# Shaping a nanobody against a DUF3052 domain-containing protein

Target sequence: MKSLISRLKLKNRDHIVVLNKPDDFEDELNALGLKEVLISESLIQTSCVGFAILFITSRQQLIDQMLTLLPKLDDDCVLWIAYPQKTSKALIVELYHDNAWDDLMDFWLKPVRQIEINANWNAMRFKKIDYVPLKKAT

Starting nanobody (VHH): QVQLVETGGGLVQAGGSLRLSCATSGFTFGLRGMGWYRQAPGKERELVASILPWGKTDYADSVKGRFTISRDNAKNTISLEMNSLKPDDTAVYYCNIVTPRGRPNDNWGQGTQVTVSS

In silico complex, binder last:
Amino acid sequence: MKSLISRLKLKNRDHIVVLNKPDDFEDELNALGLKEVLISESLIQTSCVGFAILFITSRQQLIDQMLTLLPKLDDDCVLWIAYPQKTSKALIVELYHDNAWDDLMDFWLKPVRQIEINANWNAMRFKKIDYVPLKKAT
Amino acid sequence: QVQLVETGGGLVQAGGSLRLSCATSGFTFGLRGMGWYRQAPGKERELVASILPWGKTDYADSVKGRFTISRDNAKNTISLEMNSLKPDDTAVYYCNIVTPRGRPNDNWGQGTQVTVSS
């Protein structure tokens, strides 16, 4: 089993942004013992984002928060959307359907990998779609 | 509901310039790719320029180097600067949302007529 550092791609980071950080994830971050890493919990003083985890408990929260986050993402950013496990009382049912990420696709973000953070949270990593694939089916 | 209002069209001589503007409302503009389409009489509507949420642009070969798309996320507008216009550029110009799958939304504005005389 790979470590949480490896699963979240946290190696060699100077700065990470963690939005809406839940208490159980704060405990996990502290247990990782990250050294010399700036952890920002808001975007107010951040102009460029190379690594972000956004915790959500509703689809509307995802949409609202992406309005401020998307313009600040570096082209090569590591972006995680963290959402409750299927067994959670805070379950976002739509994120467990076949078309769960269609809204983010319309925002030119494609899902690339799902991981489990802990018993309460899953995460999906996204990348920017940086080309217009119109009429390029071949 | 998505609303798209195109302005800035007109009659211009070949070699001239025009700047089109598109005012938008009813959707999350800053998160959407946007584009300019045109439709000449008797032809299908075609995408001529696109701009992604973070500013990357693309152009049809027929307008590359002559047209420049831009966006203003604070005003929820996109623009098309058209230079070195040719009679073949004569069309009604429309703005709309662009997705990675290439489907605009079903609601179109009235468009703005561009007529280039020789």

The site on this DUF3052 domain-containing protein includes a hydrophobic helical patch (Met66, Leu67, Leu70, Phe107), an acidic pair (Asp102, Asp106), and loops bearing Trp108, Ile129, Val132 and Leu134. The nanobody meets it mainly through its three binding loops, CDR1, CDR2 and CDR3. Residues are numbered sequentially along each chain, not by an antibody scheme.

Every structure and outcome here comes from computation, with nothing measured in an assay. Each variant is built on the running best and compared with it.

## CDR3 and the middle of CDR2

Q: Binder Thr99 in CDR3 only grazes target Asp106 and Trp108. What does Thr99 to Tyr do?

A: The variant scores above the starting design and becomes the running best. Tyr99 rests against target Asp106, and binder Arg103 gains a salt bridge to the same residue. The larger ring may help organize the loop around this acid.

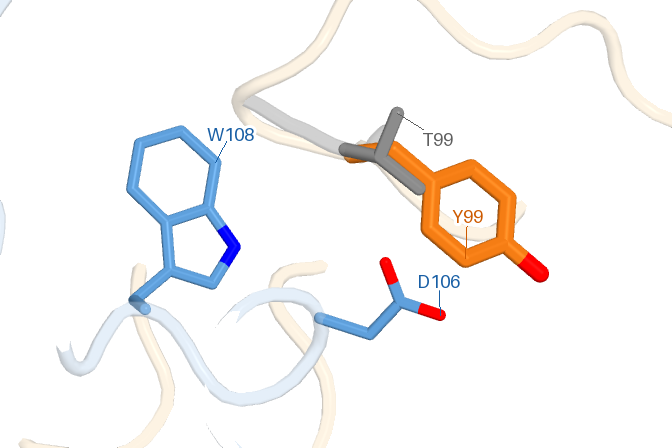
Thr99 to Tyr near target Asp106 and Trp108, with the old side chain gray, the new one orange and target residues blue. The close-ups each come from a single predicted structure, whose polar contacts are dashed; the text follows the consensus of the predictions, so the two can differ.

Q: Binder Trp54 in CDR2 lies against target Leu70, Trp108 and Lys128. How does Trp54 to Glu fare?

A: It scores below the running best. Glu54 forms a salt bridge with target Lys128 but sits near the like charge of Asp75. That repulsion and the lost aromatic packing probably outweigh the new ion pair.

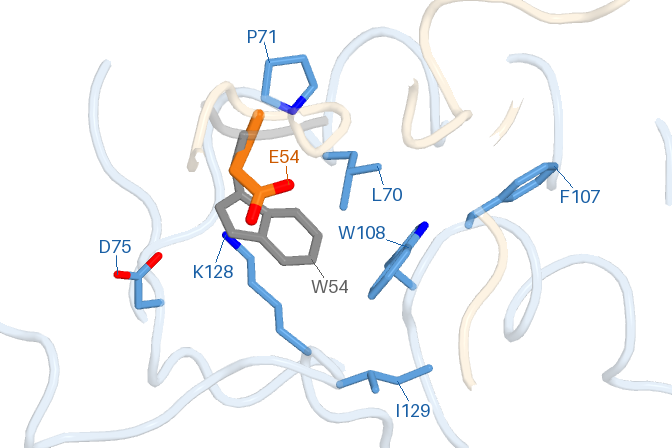
Trp54 to Glu among target Leu70, Asp75, Trp108 and Lys128.

Q: Binder Leu52 in CDR2 contacts target Trp108. What follows from Leu52 to Ile?

A: The two score about level, so Leu52 stays. Ile52 keeps target Trp108 and reaches Val132, while binder Pro53 loses target Leu70. Either aliphatic shape appears acceptable.

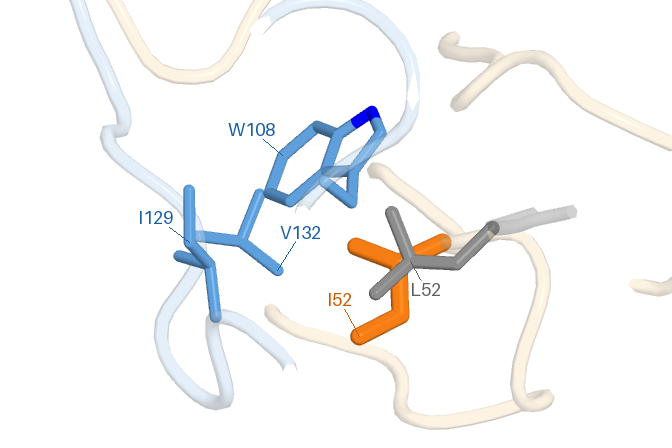
Leu52 to Ile beside target Trp108, Ile129 and Val132.

## The helical patch and the flanks of the site

Q: Binder Gly30 in CDR1 skims target Leu67 and Leu70, while binder Trp54 meets target Leu70, Trp108 and Lys128. What happens with Gly30 to Trp plus Trp54 to Leu?

A: The pair scores far below the running best. No reliable bound arrangement is predicted, so there are no new contacts to interpret, and neither substitution can be blamed alone.

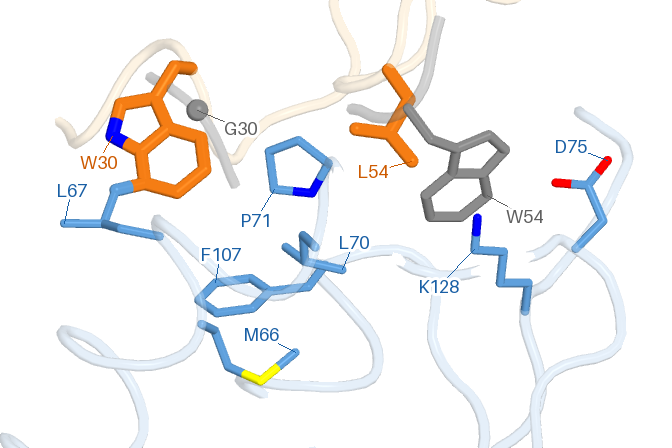
Gly30 to Trp and Trp54 to Leu, with target Leu67, Leu70 and Lys128.

Q: Binder Asp58 in CDR2 has marginal contact with target Val132 and Leu134. What is the effect of Asp58 to Glu?

A: It scores about the same and is not kept. The longer side chain reaches target Val132, but binder Arg101 loses its salt bridges to target Asp102 and Asp106. These changes may offset each other, or both may matter little.

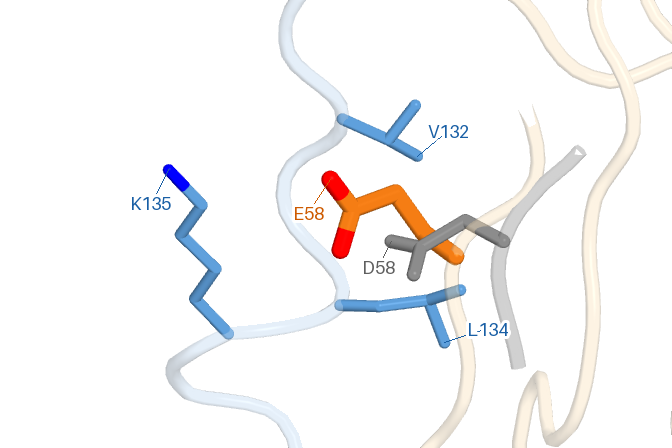
Asp58 to Glu near target Val132, Leu134 and Lys135.

Q: Binder Arg101 in CDR3 forms salt bridges with target Asp102 and Asp106. Where does Arg101 to Gln land?

A: Roughly level with the running best, which keeps Arg101. Gln101 merely brushes target Met105. The salt bridges seem to add little, as is common for ion pairs that compete with water.

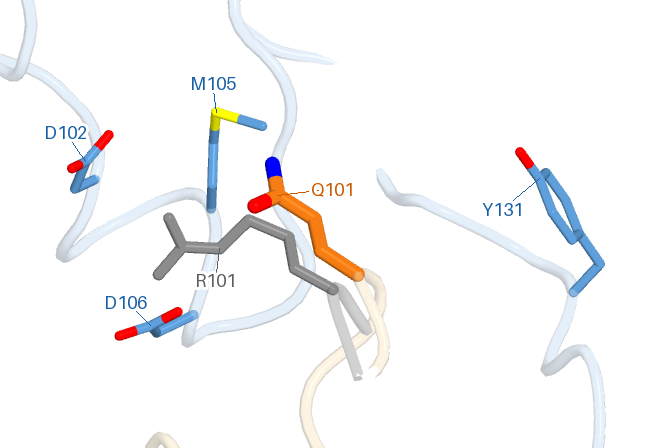
Arg101 to Gln with target Asp102, Met105 and Asp106.

## Around target Trp108

Q: Binder Gly33 in CDR1 makes scant contact with target Trp108. How does Gly33 to Lys compare?

A: This variant scores below the running best. Lys33 presses against target Trp108, but binder Pro53 and Val98 lose their packing there, and binder Pro100 loses target Ile129. The added side chain probably displaces its neighbours.

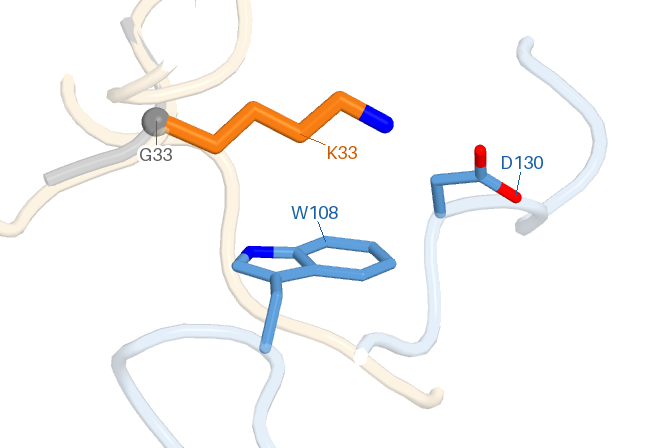
Gly33 to Lys beside target Trp108 and Asp130.

Q: Binder Ser50 in CDR2 has no consistent contact with the target. What comes of Ser50 to Ile?

A: It scores above the running best and is carried forward with Tyr99. Ile50 contacts target Trp108 and Leu134, and binder Asp61 now meets target Lys136. A hydrophobic side chain likely fills space that the small, polar serine leaves open.

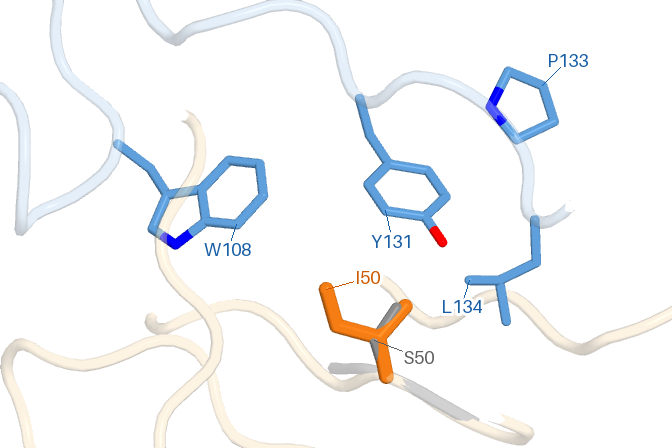
Ser50 to Ile with target Trp108, Tyr131, Pro133 and Leu134.

Q: Binder Leu31 in CDR1 nestles among target Ile63, Met66, Leu67, Leu70 and Phe107, and binder Gly33 grazes target Trp108. What about Leu31 to Ile with Gly33 to Thr?

A: Together they score far below the running best. Ile31 gives up target Met66 and Leu70. Thr33 touches and hydrogen-bonds to target Trp108, which binder Pro53 no longer contacts. A poorer fit at 31, crowding at 33, or both could be responsible.

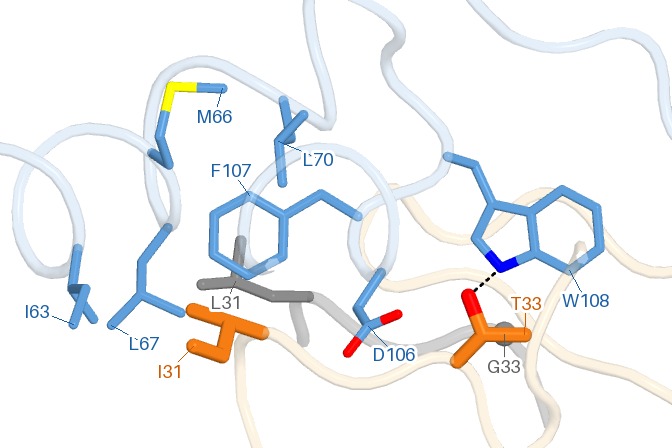
Leu31 to Ile and Gly33 to Thr, with target Met66, Leu67, Leu70, Phe107 and Trp108.

Q: Binder Leu52 still leans on target Trp108. What does Leu52 to Glu do?

A: The result falls below the running best. Glu52 also touches target Trp108, while binder Asp61 loses target Lys136. Since isoleucine is tolerated here, the likely cost is placing a charge against a largely nonpolar ring.

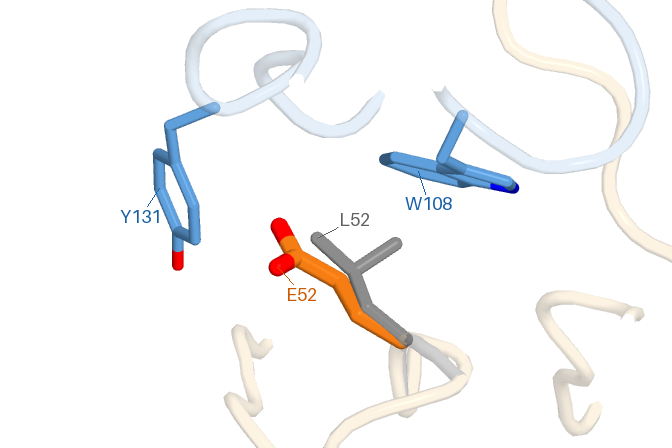
Leu52 to Glu next to target Trp108 and Tyr131.

Q: Binder Pro100 in CDR3 sits against target Trp108 and Ile129. How does Pro100 to Trp turn out?

A: It scores below the running best. Trp100 keeps both contacts and adds target Met105 and a backbone hydrogen bond to Asp106. However, binder Arg32 and Arg101 lose salt bridges to target Asp106 and Asp102, respectively, and binder Asp61 loses target Lys136. Compact, rigid proline may hold a more suitable loop shape.

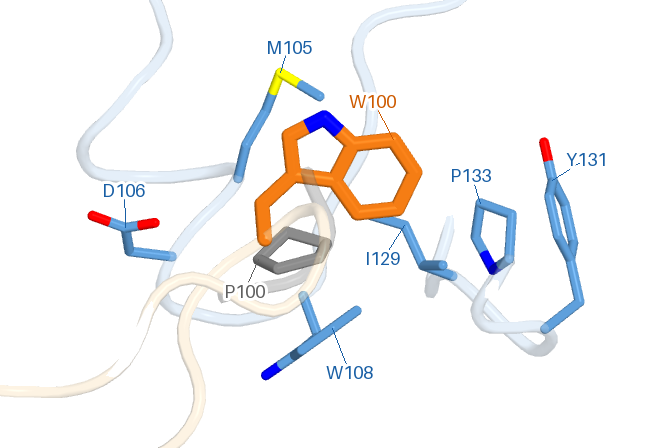
Pro100 to Trp among target Met105, Asp106, Trp108 and Ile129.

Q: Binder Gly33 remains just within reach of target Trp108. What happens with Gly33 to Ile?

A: The variant scores far below the running best, and its placement on the target is too uncertain to read. This substitution comes alone and adds no charge, which suggests that position 33 lacks room or needs glycine's backbone freedom.

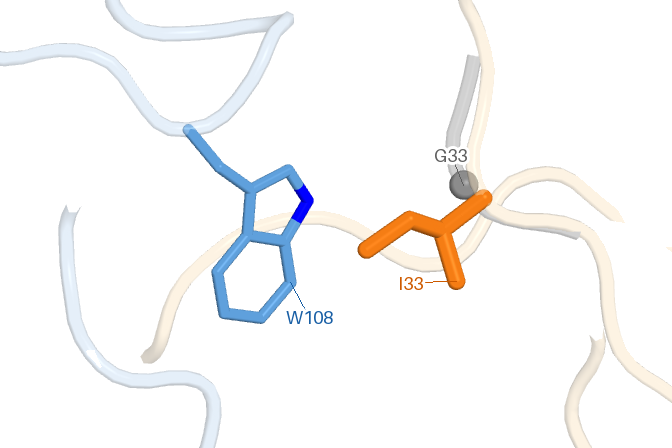
Gly33 to Ile with target Trp108.

## CDR1 and the helical patch

Q: Binder Gly30 lightly touches target Leu67, while binder Arg32 contacts target Phe107 and forms a salt bridge with Asp106. How do Gly30 to Leu and Arg32 to Tyr fare together?

A: They score above the running best, and both are kept. Leu30 lies on target Leu67 and Pro71, and Tyr32 retains target Phe107 without the salt bridge. Binder Asp61 loses target Lys136, so that contact looks dispensable. Broader hydrophobic coverage may explain the gain, though neither substitution can be credited separately.

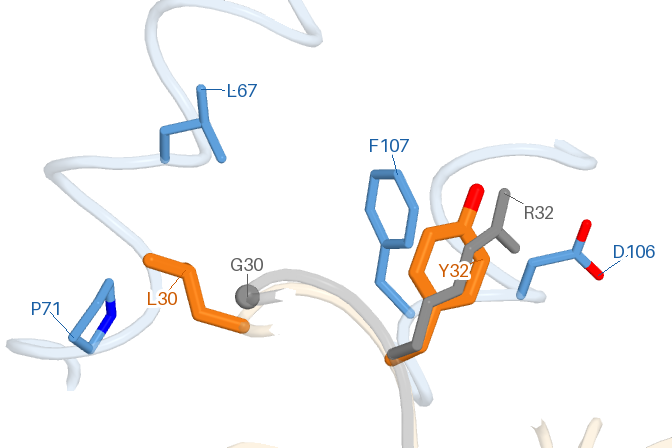
Gly30 to Leu and Arg32 to Tyr, with target Leu67, Pro71, Asp106 and Phe107.

Q: Binder Leu30 now spans target Leu67 and Pro71. What is the effect of Leu30 to Trp?

A: This one scores far below the running best. Trp30 keeps only target Leu67, and binder Leu31 loses target Met66. The ring is probably too bulky to let CDR1 settle onto the patch.

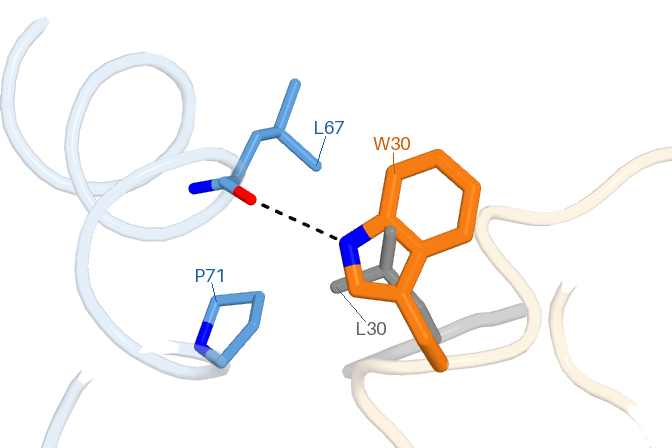
Leu30 to Trp beside target Leu67 and Pro71.

Q: Binder Leu31 contacts target Met66, Leu67, Leu70 and Phe107, and binder Gly33 skims target Trp108. What follows from Leu31 to Ile with Gly33 to Asn?

A: The combination scores far below the running best and yields no dependable model of the complex. That fits the other results at position 33, but the share owed to Ile31 is unknown.

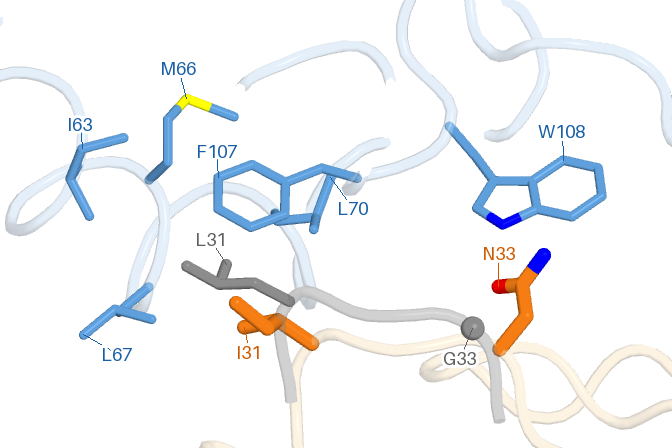
Leu31 to Ile and Gly33 to Asn, with target Met66, Leu67, Leu70, Phe107 and Trp108.

Q: Binder Leu30 rests on target Leu67 and Pro71, and binder Tyr99 on target Asp106. Where does Leu30 to Arg plus Tyr99 to Thr land?

A: Below the running best. Arg30 hardly reaches target Leu67 and Pro71. Thr99 still contacts target Asp106, but binder Arg103 loses its salt bridge there. Both may contribute, since one puts a charge by a nonpolar patch and the other reverses an earlier gain.

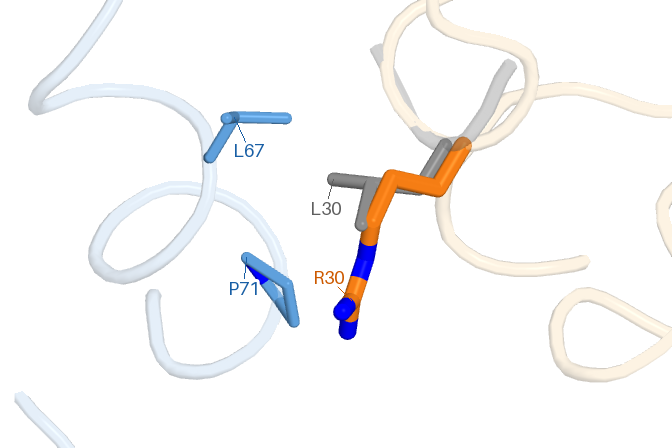
Leu30 to Arg near target Leu67 and Pro71.

## CDR2 and the target loops

Q: Binder Leu52 now touches both Trp108 and Val132 of the target. What does Leu52 to Pro do?

A: It scores below the running best. Pro52 keeps only target Trp108, and binder Leu31 loses target Met66, although binder Trp54 and Lys56 gain hydrogen bonds to the target backbone. Proline may reshape CDR2 at the expense of hydrophobic packing.

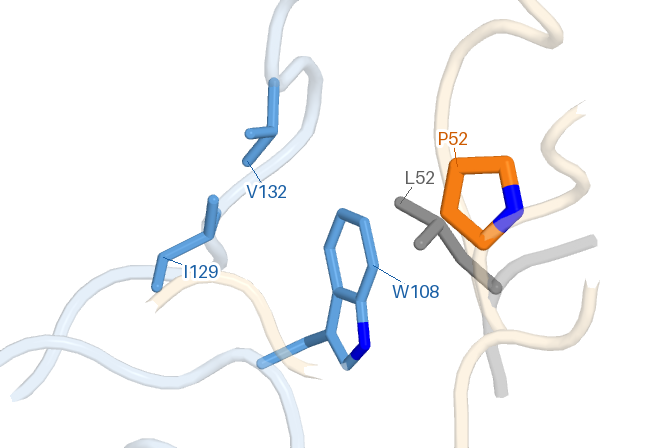
Leu52 to Pro with target Trp108, Ile129 and Val132.

## The whole interface

The overall best design carries Gly30 to Leu, Arg32 to Tyr, Ser50 to Ile and Thr99 to Tyr. It scores far above the start, and its interface is predicted with confidence.

Final nanobody: QVQLVETGGGLVQAGGSLRLSCATSGFTFLLYGMGWYRQAPGKERELVAIILPWGKTDYADSVKGRFTISRDNAKNTISLEMNSLKPDDTAVYYCNIVYPRGRPNDNWGQGTQVTVSS

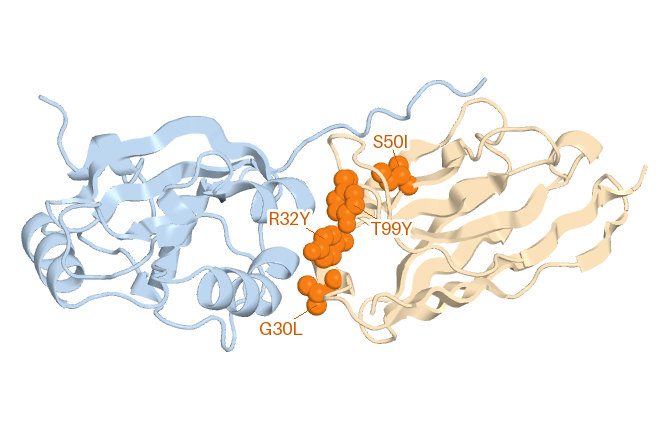
The final complex, with the target pale blue, the binder pale orange and side chains that differ from the start as orange spheres.

The predictions favor a binder that covers two hydrophobic areas with closely fitting side chains. On the target's helical patch, they favor medium-sized leucines at binder positions 30 and 31, accompanied by Tyr32. Around target Trp108, they favor aliphatic binder residues at 50 and 52, aromatic Trp54 and compact Pro100, supported by Pro53 and a backbone hydrogen bond from Val98. At target Asp106, binder Tyr99 is preferred to threonine and comes with a salt bridge from binder Arg103. Binder positions 58 and 101 tolerate the polar replacements tried.

In the binder, the predictions argue against replacing Gly33, placing tryptophan at 30 or 100, putting glutamate at 52 or 54, or introducing proline at 52. A new salt bridge or hydrogen bond is not expected to make up for disturbed hydrophobic packing on this target.